# Designing a minibinder against a DUF669 domain-containing protein

The target is a DUF669 domain-containing protein from Flavobacteriales.

Target sequence: MLNLNNAAVSEAPTQTRTLIPNGTVCRAIIVVKMGDTEIPEFGNGMWFKKSANTSAKWMELEFTVVGGEYDKRKFWHRLFVDGDKKLSSGISQAKEIGLSTLRSIIESANNINPSDMSEDAMQRRNISGVNDLSGMEICAKVGIEKGTNGYEDKNKLIAAVTPNQKDFVPSGQAPMAQAPAAQPQQAAQSTSGVEPSWAKR

Starting binder sequence: SEAVAREIIAQAAESPDPQDQYYAGTYLLNSGNPALPSLFDDPAIRETVRSIAGRLEDRPELAESIREVLERLR

All structures and binding effects here are computed rather than measured, and experiments might disagree.

## 1. V4T and A35I

The starting binder is the first parent. Its Val4, in helix 1, rests against target Glu96, while Ala35, in helix 3, has no lasting contact with the target. With V4T and A35I, predicted affinity is essentially unchanged, and the parent is kept. Thr4 still meets Glu96, probably because threonine has nearly the shape of valine, and Ile35 stays out of the interface.

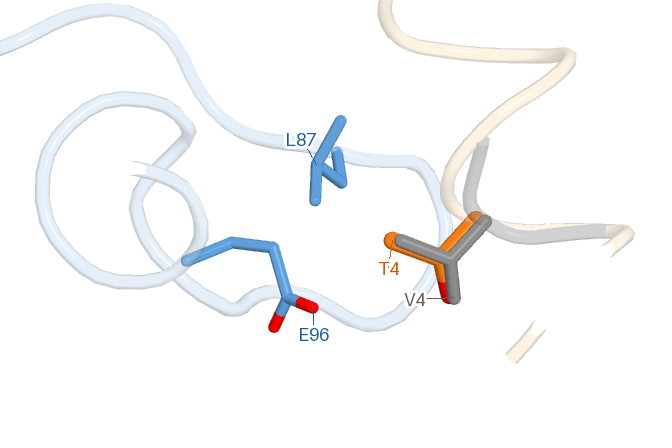
V4T beside target Leu87 and Glu96, with the old side chain gray, the new one orange and target residues blue. In every panel, a dashed line is a polar contact in that particular model; only those that persist from model to model count as bonds in the text.

## 2. E7D

Binder Glu7, in helix 1, lies against target Leu87 and Ser88 and hydrogen-bonds to both the backbone and side chain of that serine. The E7D mutant scores below the parent. It cannot be placed reliably on the target, so its contacts are unknown. Aspartate keeps the charge but is one methylene shorter, which suggests that reaching this target loop matters.

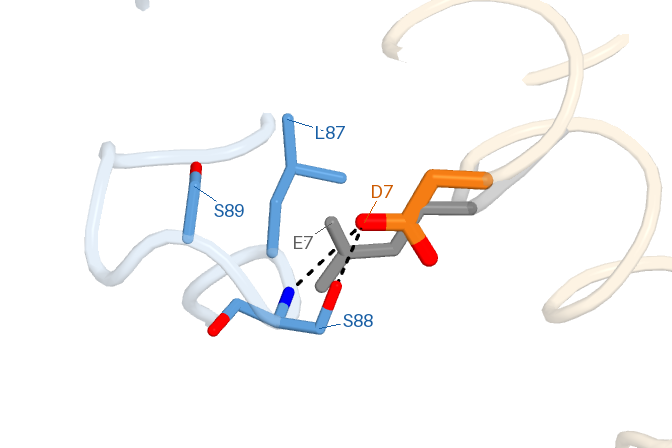
E7D with target Leu87, Ser88 and Ser89.

## 3. Q11N and T26Q

Q11N shortens a helix 1 amide that touches target Lys85 and hydrogen-bonds to Gln93. T26Q replaces a helix 2 threonine that sits against target Ile97. Predicted affinity is higher, and this mutant becomes the parent.

Asn11 keeps both contacts, whereas Gln26 only grazes target His77 and Leu157. Binder Ser31 and Ser65 gain hydrogen bonds to target Thr162 and Lys141, respectively, although some packing is lost elsewhere. The added polar contacts may explain the gain, but neither replacement can be credited alone.

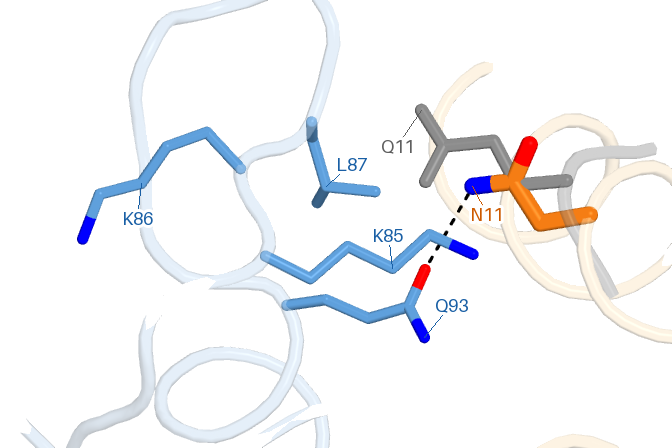
Q11N with target Lys85, Lys86, Leu87 and Gln93.

## 4. I8V

Binder Ile8, in helix 1, nestles against Gln93 and Ile97 on a target helix. Trimming it by one carbon with I8V lowers predicted affinity. Val8 reaches both residues, and binder Tyr27 even gains a hydrogen bond to target Glu96. The smaller side chain probably fills the space less well and buries less nonpolar surface.

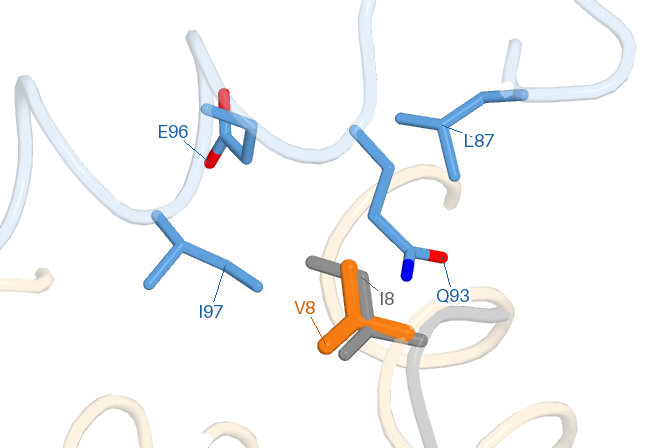
I8V among target Leu87, Gln93, Glu96 and Ile97.

## 5. Y22K and D58G

Binder Tyr22, in helix 2, has no persistent target partner, and the loop residue Asp58 only brushes target Lys146. Combining Y22K and D58G gives a mutant that scores below the parent. Gly58 makes no regular contact, while Lys22 sits near target Lys156 and binder Glu68 approaches target Asp167. These like-charge pairs may be costly, though extra flexibility from glycine could also contribute.

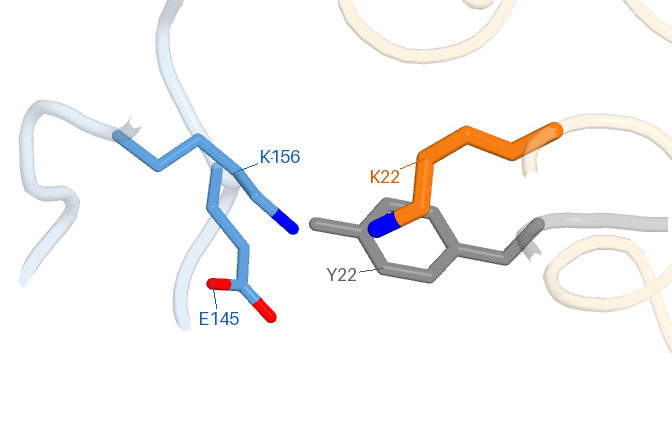
Y22K with target Glu145 and Lys156.

## 6. I8V and A35I

This mutant pairs I8V, at the binder position touching target Gln93 and Ile97, with A35I, outside the interface. Predicted affinity is lower than the parent's. Val8 retains only Ile97, binder Asn11 loses its packing against target Lys85, and Ile35 finds no partner. Since I8V also scores lower alone, it is the likelier cause.

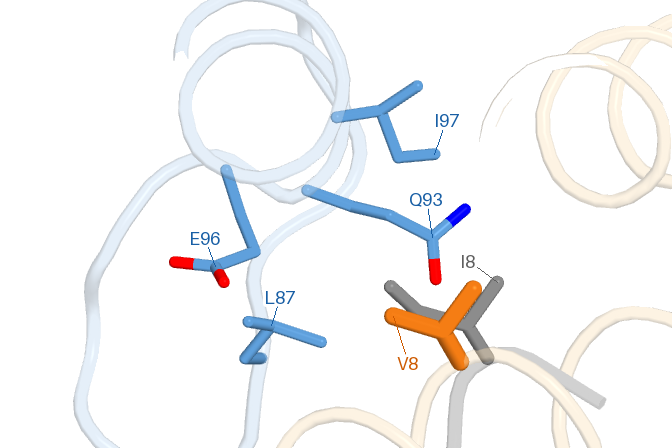
I8V in the double mutant, with target Leu87, Gln93, Glu96 and Ile97.

## 7. Y27R and E64S

Binder Tyr27, in helix 2, lies across target Ile97 and Ser100, whereas Glu64, in helix 5, has no stable contact in this parent. With Y27R and E64S, predicted affinity is far lower. No dependable binding arrangement emerges. Exchanging an aromatic ring for a flexible cation beside nonpolar Ile97 is plausibly harmful, but its effect cannot be separated from the loss of Glu64.

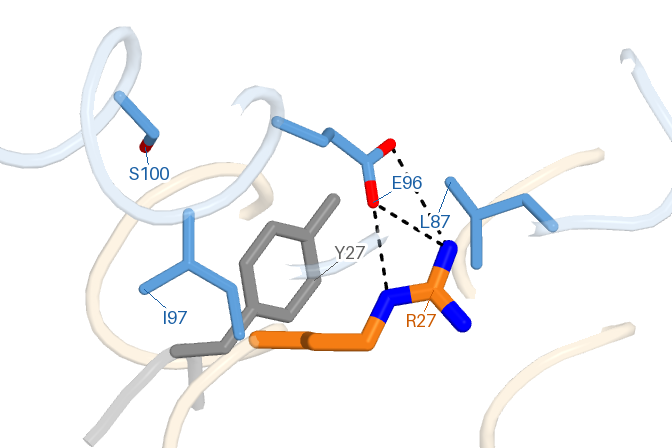
Y27R with target Leu87, Glu96, Ile97 and Ser100.

## 8. Y22K

Y22K now appears alone, replacing the helix 2 tyrosine that lacks a regular target contact. The mutant scores below the parent. Lys22 again approaches target Lys156, and the binder shifts. The replacement is therefore unfavorable even without D58G, most likely because the two lysines repel each other.

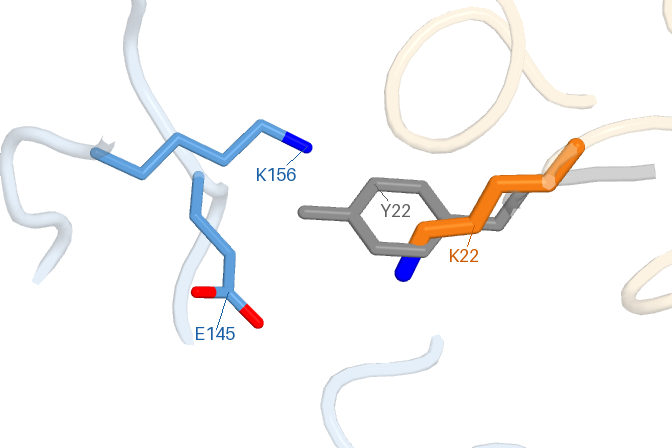
Y22K as a single replacement, with target Glu145 and Lys156.

## 9. E61R

Binder Glu61, in helix 5, contacts target Asn22 and Ile158. Reversing its charge with E61R leaves predicted affinity much lower. Arg61 keeps only Asn22, the binder moves, and its Ser65 loses the hydrogen bond to target Lys141. With Lys141, Lys146 and Lys156 in this region of the target, an acid probably suits the position better than a base.

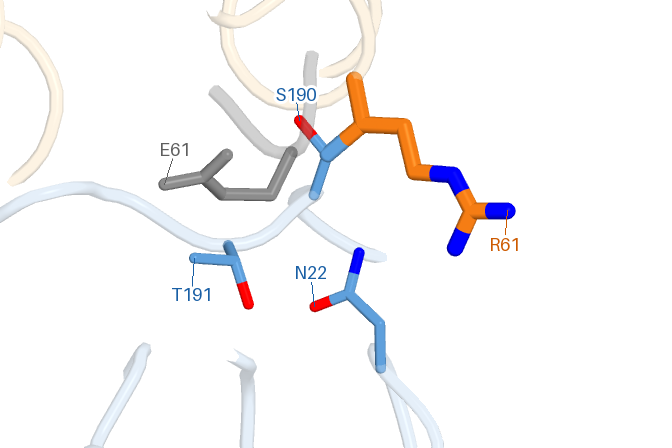
E61R with target Asn22, Ser190 and Thr191, the old binder superimposed on the new pose.

## 10. D17N

D17N neutralizes a binder loop aspartate that has no consistent contact with the target. The mutant scores far below the parent. Asn17 skims target Glu195, Pro196 and Ser197, and the binder shifts, losing the salt bridge from its Asp20 to target Lys85. Direct contacts do not explain so large a drop. The aspartate may support the loop's shape or contribute longer-range attraction.

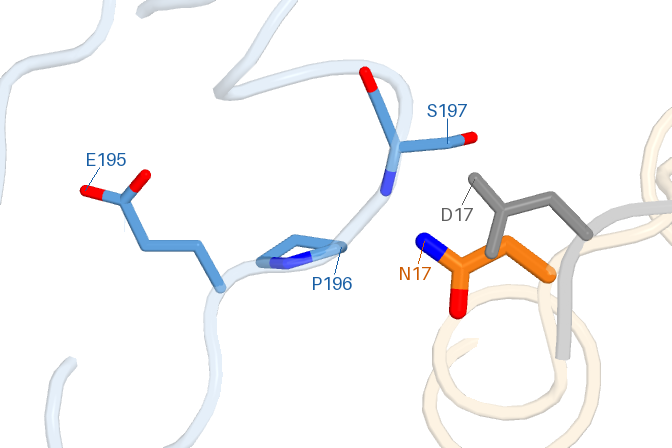
D17N with target Glu195, Pro196 and Ser197.

## 11. E7A and S31K

Binder Glu7 hydrogen-bonds to target Ser88. Binder Ser31, in the loop after helix 2, bonds to target Thr162, Gln165 and the backbone of Ala160. Together, E7A and S31K lower predicted affinity sharply. The binder adopts a different pose, with Ala7 out of contact and Lys31 against target Met46. Losing two sets of hydrogen bonds is the likely cause, although the share of each is unknown.

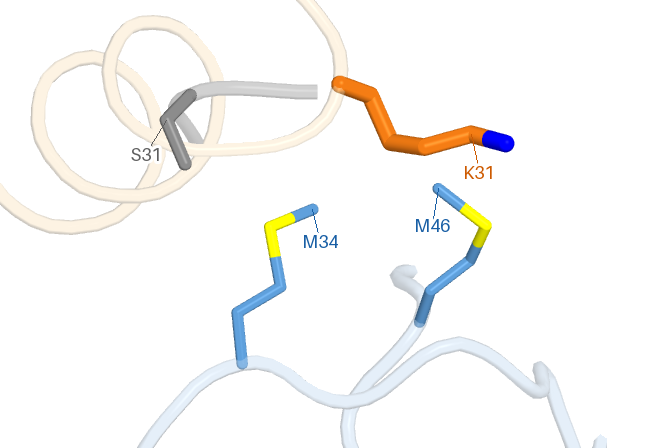
S31K with target Met34 and Met46, the old binder superimposed on the new pose.

## 12. I8T and P60R

I8T alters the binder's contact with target Gln93 and Ile97, and P60R replaces a helix 5 proline that lightly touches target Asn22 and Ile144. This pair scores far below the parent. Thr8 keeps both neighbors and Arg60 grazes Asn22, so the contacts reveal little. A smaller, polar residue may pack poorly at position 8, and losing proline may disturb the start of helix 5.

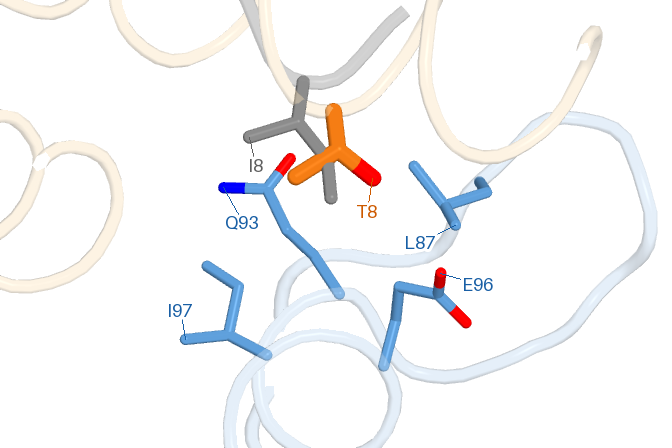
I8T among target Leu87, Gln93, Glu96 and Ile97.

## 13. Q19D

Binder Gln19, in helix 2, makes no sustained contact with the target. Q19D scores about level with the parent and is not carried forward. Asp19 comes near the like charge of target Glu145, apparently at little cost, perhaps because water screens the pair.

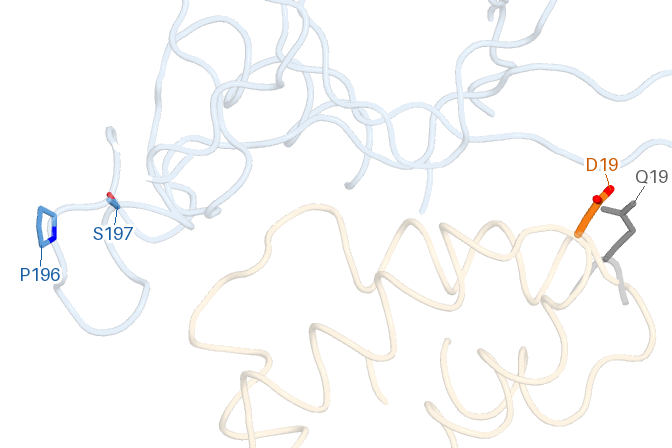
Q19D with target Pro196 and Ser197.

## 14. Y23I and G32D

Binder Tyr23, in helix 2, leans on target Phe80, and the backbone of binder Gly32, in the following loop, hydrogen-bonds to target Arg103. Predicted affinity with Y23I and G32D is much lower.

In a shifted pose, Ile23 meets target Ile97. Asp32 forms a salt bridge with target Arg103 and a hydrogen bond to Ser197, but also lies near Glu107. That repulsion, the lost aromatic ring or the loss of glycine's backbone freedom could outweigh the new bonds.

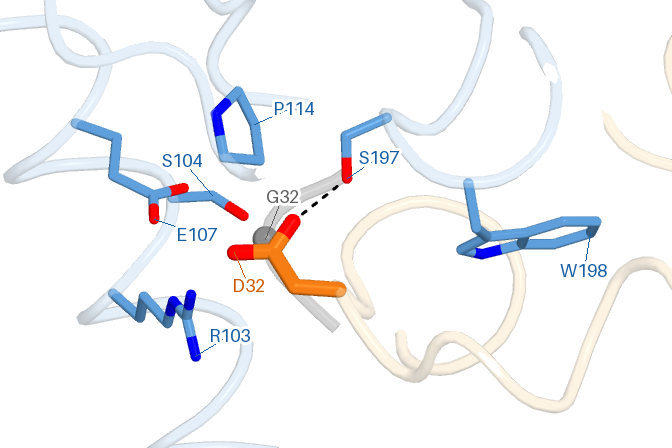
G32D with target residues including Arg103, Glu107, Pro114 and Ser197.

## 15. N30S and S31G

Binder Asn30, at the end of helix 2, hydrogen-bonds to target Ser100 and Thr101, and its neighbor Ser31 bonds to target Ala160, Thr162 and Gln165. Shrinking both with N30S and S31G puts the mutant far below the parent. The binder shifts, Ser30 holds only Ser100, and Gly31 just reaches target Pro114. The thinned hydrogen-bond network probably accounts for the drop.

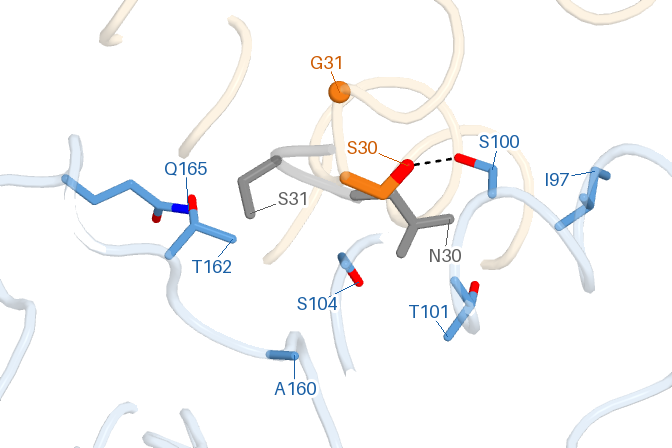
N30S and S31G with target residues including Ser100, Thr101, Ala160, Thr162 and Gln165.

## 16. L29N

Binder Leu29, in helix 2, makes only glancing contact with target Ile158 and Ala159. L29N substitutes a polar side chain of similar shape. Predicted affinity is far higher, and the mutant becomes the parent.

Asn29 itself only brushes target Ala159 and Gln165, but the binder settles into a shifted position. Its Tyr22, Tyr27 and Glu61 gain packing against target Lys156, Glu96 and Lys146, respectively. Meanwhile, its Asp20 gives up the salt bridge to target Lys85, and its Tyr23 and Glu61 leave target Phe80 and Ile158. The benefit seems indirect, perhaps arising because asparagine lets the surrounding surfaces fit better.

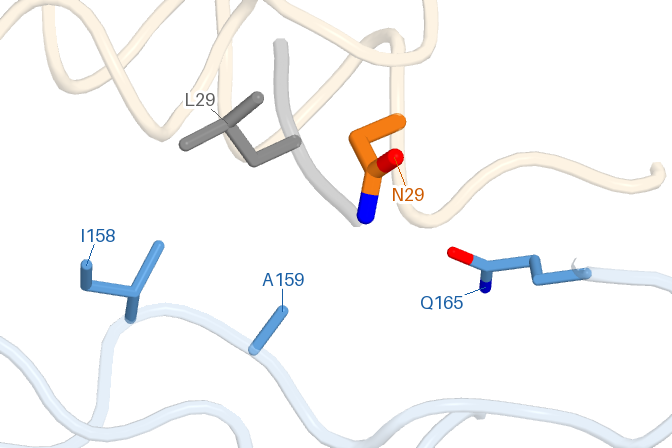
L29N with target Ile158, Ala159 and Gln165.

## 17. E61Y

In the new parent, binder Glu61 rests against target Lys146. E61Y scores far below this parent. Tyr61 spreads over target Gly143, Ile144, Glu145, Lys156 and Ile158, but binder Tyr22 loses Lys156 and binder Gln26 loses its hydrogen bond to the Ile158 backbone. The ring may displace more useful interactions. As with E61R, added bulk and a lost negative charge could both be responsible.

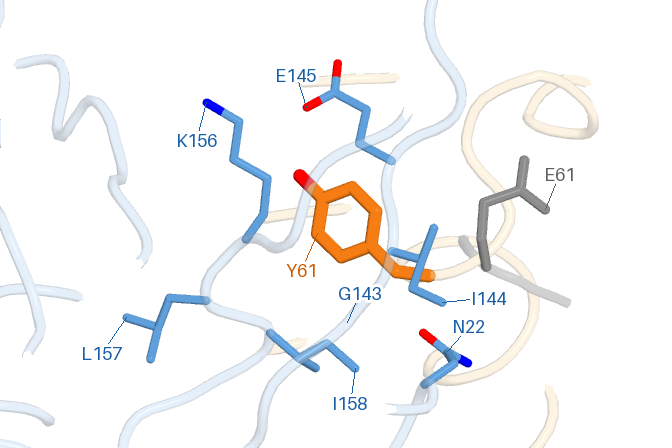
E61Y with target residues including Gly143, Ile144, Glu145, Lys156 and Ile158.

## What the target wants from a binder

The best design is mutant 16, which carries Q11N, T26Q and L29N. Its predicted affinity is far higher than the starting binder's, and its interface is modelled with confidence.

Final binder sequence: SEAVAREIIANAAESPDPQDQYYAGQYLNNSGNPALPSLFDDPAIRETVRSIAGRLEDRPELAESIREVLERLR

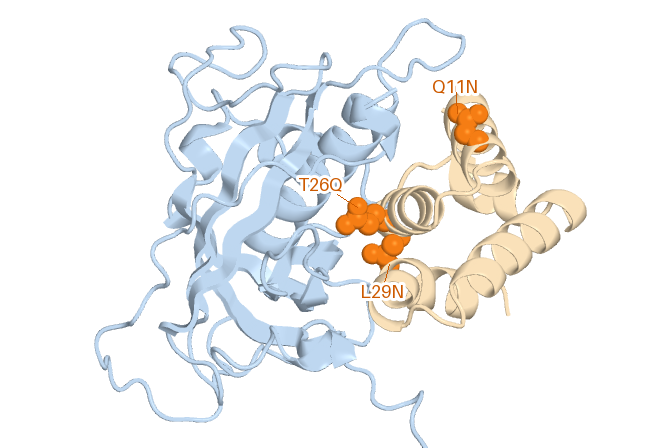
The final complex, with the target pale blue, the binder pale orange and side chains that differ from the start as orange spheres.

In helix 1, the predictions favor a glutamate at position 7, long enough to bond with target Ser88, and a full-sized nonpolar isoleucine at position 8, beside target Gln93. They favor Asn11 and Gln26 as a pair, whose final hydrogen-bond partners are target Gln93 and the Ile158 backbone.

In helix 2, the clearest predicted gain comes from asparagine at position 29. Around it, binder Tyr27 covers target Glu96, Ile97 and Ser100, binder Tyr23 meets target Pro196 and Trp198, and binder Asn30 bonds to target Ser100 and Thr101. Keeping these rings and this amide is favored, as is keeping the small Ser31 and Gly32, although that evidence comes only from double mutants.

The predictions also favor acids at binder positions 17 and 61, and binder Glu64 ends in a salt bridge with target Lys141. They disfavor lysine at position 22, near target Lys156, arginine or tyrosine at position 61, and shorter side chains at positions 7 and 8.